# Side-chain swaps in a nanobody against a leucine zipper domain-containing protein

The starting design is a 117-residue nanobody (VHH), modelled against a largely helical surface of a leucine zipper domain-containing protein from Gammaproteobacteria.

Target sequence: MNSHKHARLTPMGRALLVSRVLEMGWTVVAASHAAGISCRTGYKWLARFKAEGPSGLLDRSSRPRRMPRAMSAEEQSNLELLRRQRWPLWRIAMRAGRGMGTVSRCMKRLGLSRLASLEP

Starting design: QVQLQESGGGLVQAGGSLRLSCKASGITSGSYIVTWYRQAPGKERELVALILILGSTATVDSVKGRFTISRDNVQNTVYLEMNNLKPEDTAVYYCNALSSIEGREYWGQGTQVTVSS

A model of the two together, with the target as the first chain:
Amino acid sequence: MNSHKHARLTPMGRALLVSRVLEMGWTVVAASHAAGISCRTGYKWLARFKAEGPSGLLDRSSRPRRMPRAMSAEEQSNLELLRRQRWPLWRIAMRAGRGMGTVSRCMKRLGLSRLASLEP
Amino acid sequence: QVQLQESGGGLVQAGGSLRLSCKASGITSGSYIVTWYRQAPGKERELVALILILGSTATVDSVKGRFTISRDNVQNTVYLEMNNLKPEDTAVYYCNALSSIEGREYWGQGTQVTVSS
Repeated sequence: MNSHKHARLTPMGRALLVSRVLEMGWTVVAASHAAGISCRTGYKWLARFKAEGPSGLLDRSSRPRRMPRAMSAEEQSNLELLRRQRWPLWRIAMRAGRGMGTVSRCMKRLGLSRLASLEP
Repeated sequence: QVQLQESGGGLVQAGGSLRLSCKASGITSGSYIVTWYRQAPGKERELVALILILGSTATVDSVKGRFTISRDNVQNTVYLEMNNLKPEDTAVYYCNALSSIEGREYWGQGTQVTVSS
């Protein structure tokens, strides 16, 4: 029994699929078959494109996870500046649009969990 | 026959800027996806930026905010504007055109970008 190749689509293959459906009017079934993937996988890439634009087609390893979980070095530096201005964690979380847990873990990594450590 | 010619590479100091061009012949504008790739010595070729047929663009995180891909349909040319260049951007940069109708790829010869520290 022959099995399908299970090669993961490259970003270029994902772009081709999305272009054929959204720019050229192909059905998802046709585009998915041409790409050698299931329709479920085809709909996944279309949904990601609709939610994130073309950036959603890039490899996960070269793209940060959804921002709610990953924090860039620039973002971390901004949170550090706020904490050094003696902002409480809840206020930092509100300003950054992040959960309290994410902010707390970031401050712990930086050694800034307690305001007392920020002696004037 | 489809042919792609990259140009605009060269030697530049860190922090500098370059604009790469990918001129296409034999392709009708608006019928293909264009992607810039780069390959540093001893490394695998990696995607840098792409532009879809209708103009939507993406860049990888390592160059986001520094590189911009754009297309001039009148001249059948795709550009990669590279700002704030870093030594790790040193590579041969390749242009790739993918026909959405045929599913066929075409590659340019590449242009060397070298960023000195």

Residues are numbered sequentially along each chain, not by an antibody scheme. All structures and changes in binding are computational predictions, and none has been checked by experiment.

In CDR1, Ile33 rests against target Ala15, Leu16 and Ser19, while framework Leu47 meets target Pro11. CDR2 covers target Ala15, Phe49, Pro54 and Leu58 and makes backbone hydrogen bonds with target Glu23. CDR3 lies against target Met12, Leu16 and Met24 and is hydrogen-bonded to target Ser19 and Arg20.

Each design makes one swap in the reference, meaning the best design so far, and is compared with it. The starting design is the first reference.

## p.Ile33Pro

Replacing Ile33 in CDR1 with proline reduces predicted binding. Isoleucine covers target Ala15, Leu16 and Ser19, whereas the proline design cannot be placed reliably. Proline has less reach and restricts the backbone, either of which could spoil the fit against this helix.

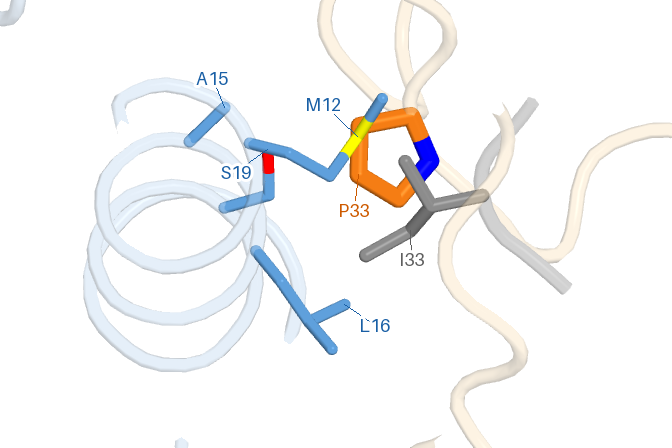
The p.Ile33Pro swap, with the old side chain in gray, the new one in orange, and target Met12, Ala15, Leu16 and Ser19 in blue. Only one of the repeated predictions is pictured each time, with dashes for its possible hydrogen bonds; the text counts only contacts that most of the models share.

## p.Leu54Ser

With serine in place of Leu54 in CDR2, predicted binding is essentially unchanged. Serine keeps the backbone hydrogen bond with target Glu23 but gives up leucine's packing against it. The pose shifts: binder Leu52 gains contact with target Pro54, Ile33 leaves target Ser19, and the hydrogen bonds from Ile53 to target Glu23 and from Ser100 to target Ser19 are lost. The leucine side chain appears dispensable, but the swap offers no advantage and is not kept.

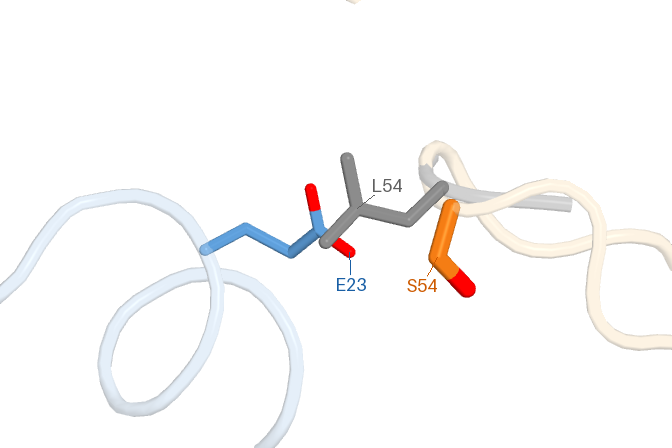
The p.Leu54Ser swap beside target Glu23, with the old binder superposed on the new pose.

## p.Ile101Leu

Exchanging Ile101 in CDR3 for leucine leaves predicted binding about the same. Both isomers touch target Met24 and make a backbone hydrogen bond with target Arg20, so the point of branching seems to matter little. Ile101 stays.

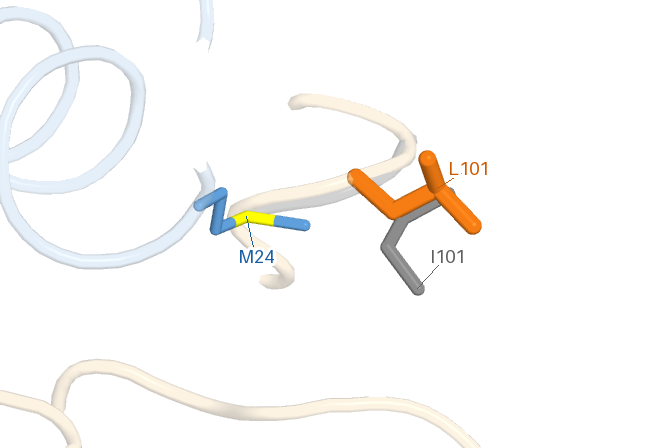
The p.Ile101Leu swap beside target Met24, with the old binder superposed on the new pose.

## p.Ile33Arg

Arginine at CDR1 position 33 greatly reduces predicted binding. No dependable pose emerges to replace isoleucine's contacts with target Ala15, Leu16 and Ser19. A long, charged side chain probably suits this mostly nonpolar patch poorly. Together with the proline result, this suggests a preference for an isoleucine-like shape.

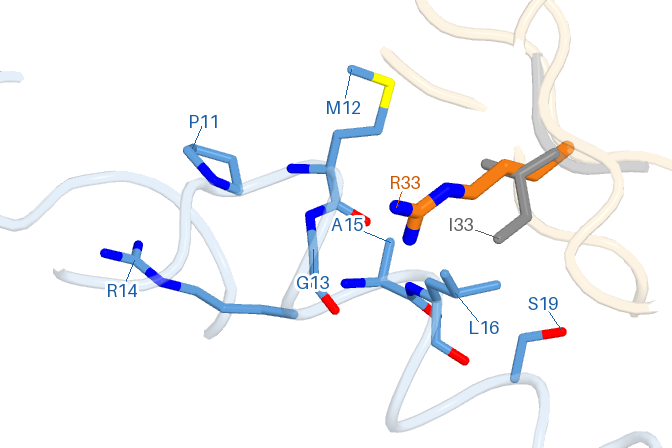
The p.Ile33Arg design laid onto the reference pose, near target Pro11 through Leu16 and Ser19.

## p.Leu98Trp

Predicted binding is sharply reduced when Leu98 in CDR3 becomes tryptophan. Leucine nestles against target Met12 and Leu16, while the tryptophan design has no well-defined placement. Both residues are hydrophobic, so the bulk of the rigid indole is the likelier problem.

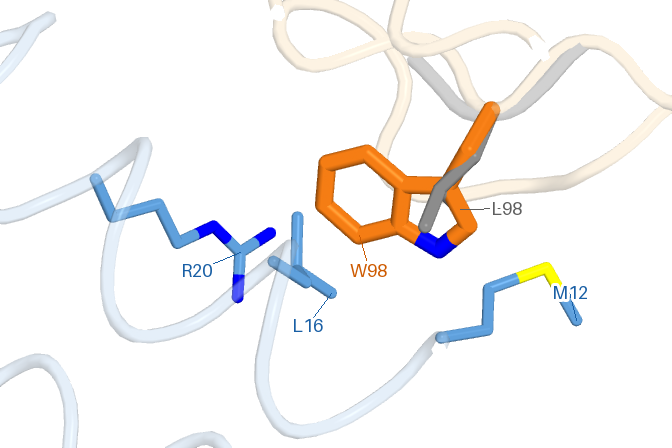
The p.Leu98Trp design laid onto the reference pose, near target Met12, Leu16 and Arg20.

## p.Ala58Glu

Swapping Ala58 in CDR2 for glutamate strongly reduces predicted binding. The alanine methyl group sits against target Pro54 and Leu58, and with glutamate the arrangement of the complex becomes uncertain. This close, nonpolar contact may have no room for a longer polar side chain.

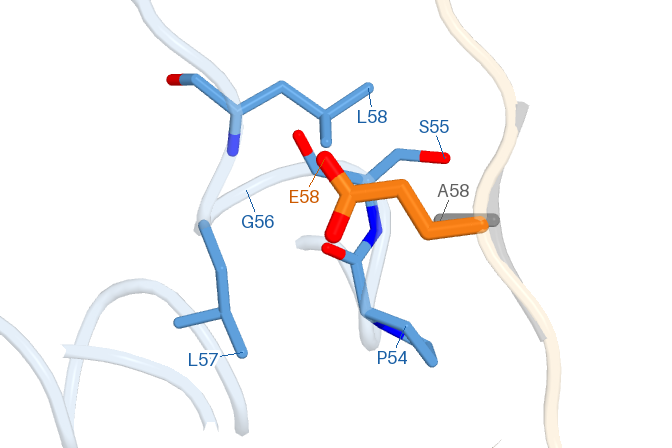
The p.Ala58Glu design laid onto the reference pose, near target Pro54 through Leu58.

## p.Ser99Asn

Asparagine in place of Ser99 in CDR3 leaves predicted binding effectively unchanged. Either residue only grazes target Leu16, consistent with a position that contributes little directly. The reference keeps serine.

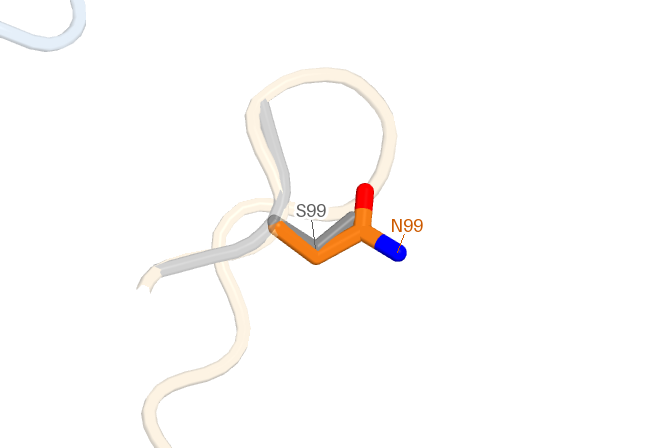
The p.Ser99Asn swap, with the old binder superposed on the new pose and no target residue near enough to draw.

## p.Leu52Phe

Replacing Leu52 in CDR2 with phenylalanine improves predicted binding. Leucine touches target Ala15 and Phe49. In a shifted pose, phenylalanine lies against target Ala15, Val18, Ser19, Glu23, Pro54 and Leu57. The broad, nonpolar ring appears to fill the space between these helical segments more completely. This design becomes the reference.

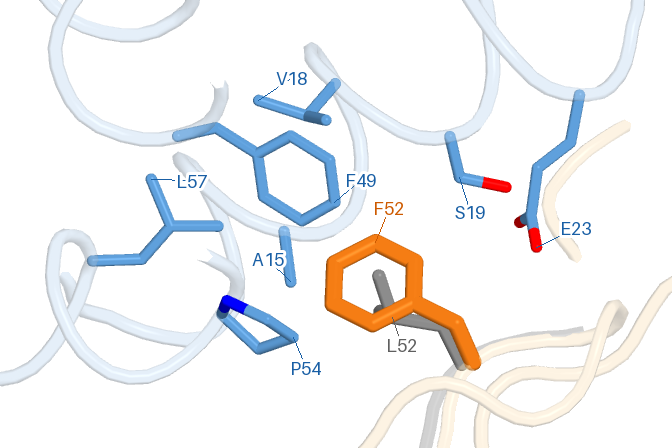
The p.Leu52Phe swap among target Ala15, Val18, Ser19, Glu23, Phe49, Pro54 and Leu57.

## p.Ser100Ile

With isoleucine in place of Ser100 in CDR3, predicted binding is greatly reduced. The backbone hydrogen bond with target Arg20 and the contact with target Met24 persist, and isoleucine adds packing against target Leu16 and Arg20. Serine's hydrogen bond to target Ser19, however, disappears. The added nonpolar contact apparently cannot substitute for a small, polar side chain here.

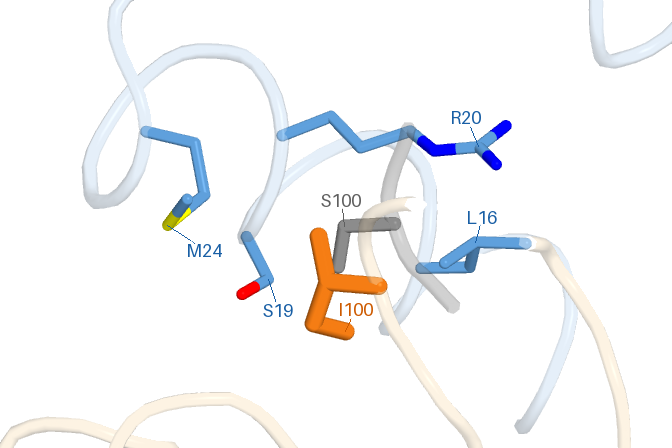
The p.Ser100Ile swap beside target Leu16, Ser19, Arg20 and Met24.

## p.Ala58Gln

Glutamine at CDR2 position 58 reduces predicted binding by a wide margin. In the reference, alanine sits against target Pro54, Ser55 and Leu58, but the glutamine design yields no trustworthy pose. Since neutral glutamine and charged glutamate both fare poorly, their shared length and polarity offer a better explanation than charge alone.

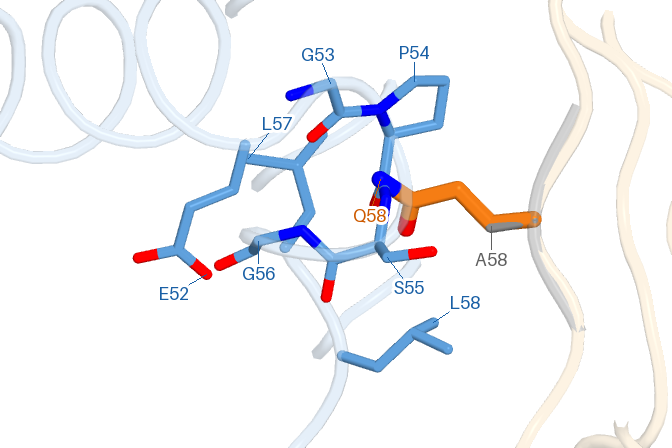
The p.Ala58Gln design laid onto the reference pose, near target Glu52 through Leu58.

## p.Phe52Tyr

Predicted binding is strongly reduced when Phe52 in CDR2 becomes tyrosine. The ring still meets target Ala15 and Pro54 and now touches Met94, but loses Val18, Ser19, Glu23 and Leu57. Elsewhere, binder Ile53 no longer packs against target Glu23, nor Ser100 against target Met24. Tyrosine adds only a hydroxyl, which suggests that the site lacks either the room or a hydrogen-bond partner for it.

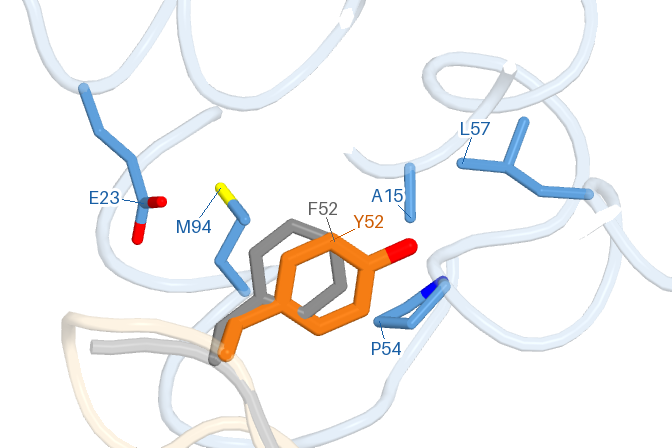
The p.Phe52Tyr swap near target Ala15, Glu23, Pro54, Leu57 and Met94, with the old binder superposed on the new pose.

## p.Phe52His

Histidine in place of Phe52 greatly reduces predicted binding. Phenylalanine spans the site from target Val18 to Leu57, whereas the histidine design cannot be positioned with confidence. Its ring is smaller and more polar. As with tyrosine, aromatic character alone seems insufficient for a site that favors a nonpolar occupant.

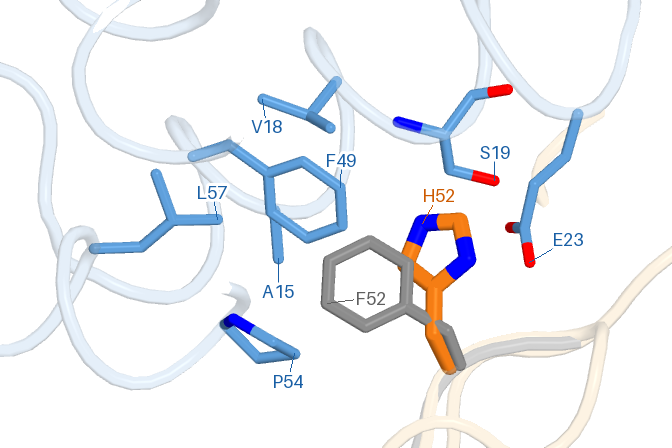
The p.Phe52His design laid onto the reference pose, among target Ala15, Val18, Ser19, Glu23, Phe49, Pro54 and Leu57.

## p.Thr57Phe

With phenylalanine in place of Thr57 in CDR2, predicted binding is improved. Old and new side chains both make only glancing contact with target Pro54, so the contacts do not explain the gain. The swap is carried forward, and the reference now holds Phe52 and Phe57.

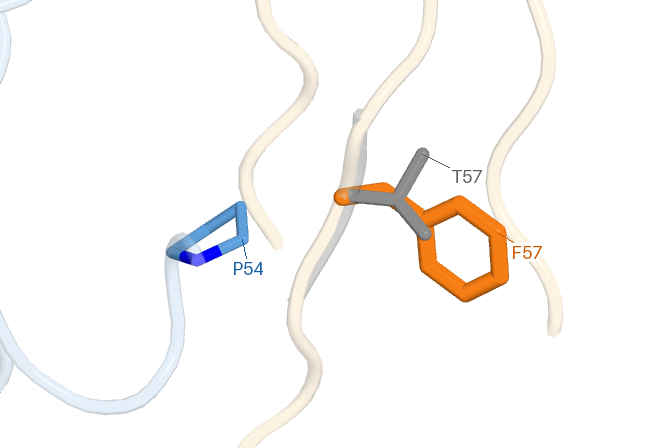
The p.Thr57Phe swap near target Pro54, with the old binder superposed on the new pose.

## p.Ser100Asn

Asparagine at CDR3 position 100 reduces predicted binding. Like serine, it hydrogen-bonds to target Ser19, keeps the backbone bond with Arg20 and touches Met24. Binder Ala58 also picks up contact with target Leu58, so no lost contact accounts for the decline. Taken with the larger loss for isoleucine, the result suggests that both small size and hydrogen bonding matter at this position.

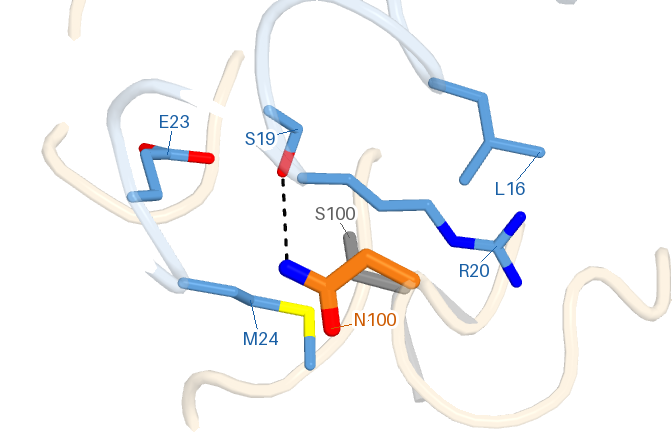
The p.Ser100Asn swap near target Leu16, Ser19, Arg20, Glu23 and Met24, with the old binder superposed on the new pose.

## p.Asn96Phe

Changing Asn96, at the base of CDR3, to phenylalanine reduces predicted binding. Asparagine scarcely reaches target Met12, whereas phenylalanine packs against it, as binder Ile33 now does too. These added contacts leave the loss unexplained, although a large ring might disturb the nanobody's own packing beneath the loop.

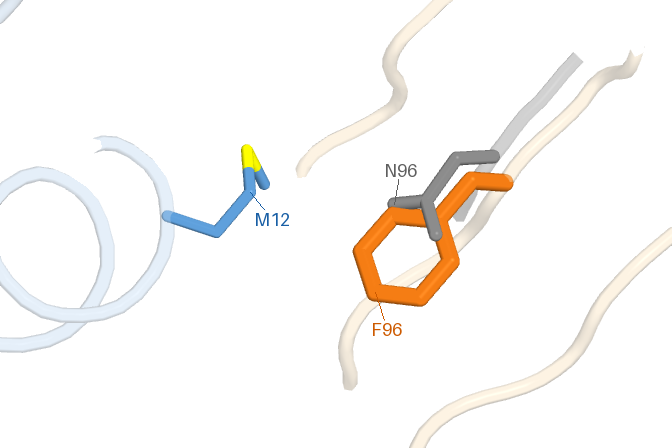
The p.Asn96Phe swap beside target Met12.

## p.Ser56Trp

Predicted binding is improved when Ser56 in CDR2 becomes tryptophan. Serine touches target Pro54, while the indole instead lies against target Leu22, Glu23 and Phe49. It probably covers nonpolar surface beyond the reach of a short side chain. This design becomes the reference, adding Trp56 to Phe52 and Phe57.

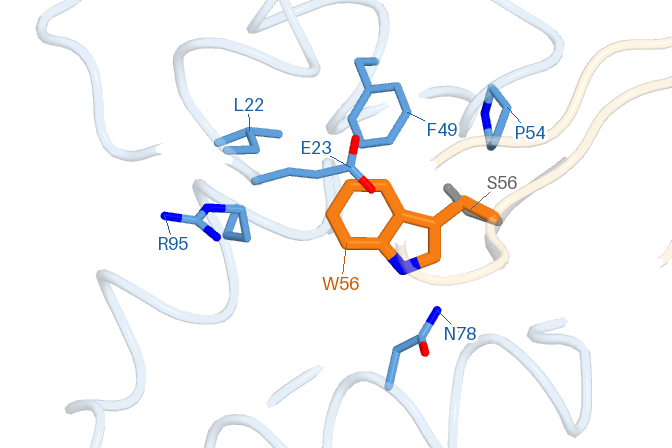
The p.Ser56Trp swap near target Leu22, Glu23, Phe49, Pro54, Asn78 and Arg95, with the old binder superposed on the new pose.

## p.Thr35Gln

Glutamine in place of Thr35 in CDR1 leaves predicted binding roughly unchanged. Both residues rest against target Met12, and in the new design binder Tyr37 and Glu105 do so as well. The extra contact around this methionine brings no evident benefit, and Thr35 is retained.

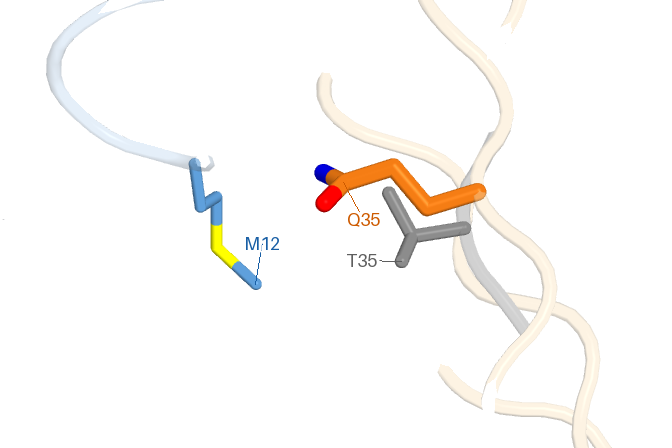
The p.Thr35Gln swap beside target Met12.

## The final design: p.Leu52Phe, p.Ser56Trp and p.Thr57Phe

The best design overall carries these three swaps, all in CDR2. Its predicted binding is greatly improved over the starting design, and its interface is modelled with confidence.

Final design: QVQLQESGGGLVQAGGSLRLSCKASGITSGSYIVTWYRQAPGKERELVALIFILGWFATVDSVKGRFTISRDNVQNTVYLEMNNLKPEDTAVYYCNALSSIEGREYWGQGTQVTVSS

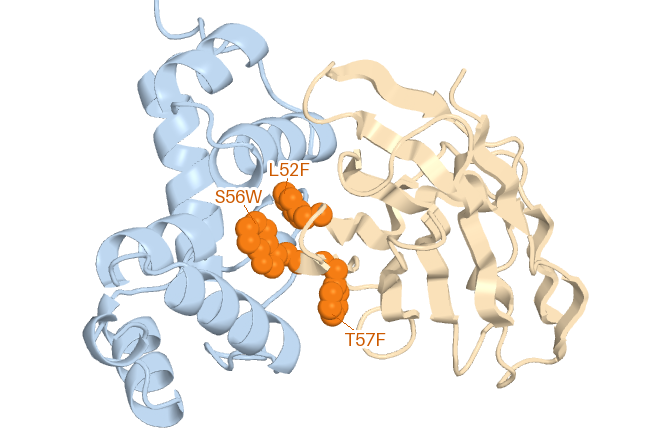
The whole final complex, with the target in pale blue, the binder in pale orange, and the side chains that differ from the start as orange spheres.

## What this target wants from a binder

The predictions favor large, hydrophobic rings at particular CDR2 positions. Binder Phe52 occupies the site lined by target Ala15, Val18, Ser19, Glu23, Phe49, Pro54 and Leu57, and Trp56 extends the coverage to target Leu22. Phe57 is also favored, though it has no clear role at the interface. Binder positions 53 and 54 hold target Glu23 through backbone hydrogen bonds, and position 54 tolerates serine.

Elsewhere, the predictions favor the compact side chains already present: Ile33 against target Ala15 and Ser19, Leu98 against target Met12 and Leu16, and the small Ala58 against target Pro54 and Ser55. Serine is the best residue tried at binder position 100, where it hydrogen-bonds to target Ser19. Binder positions 35, 99 and 101 accept the modest changes tested.

The swaps to avoid, according to the predictions, are polar rings at binder position 52, long polar side chains at 58, proline or arginine at 33, bulky aromatics at 96 and 98, and larger replacements for Ser100. Added contact does not by itself improve predicted binding, and the favored side chains appear to be those that match the size and polarity of their site.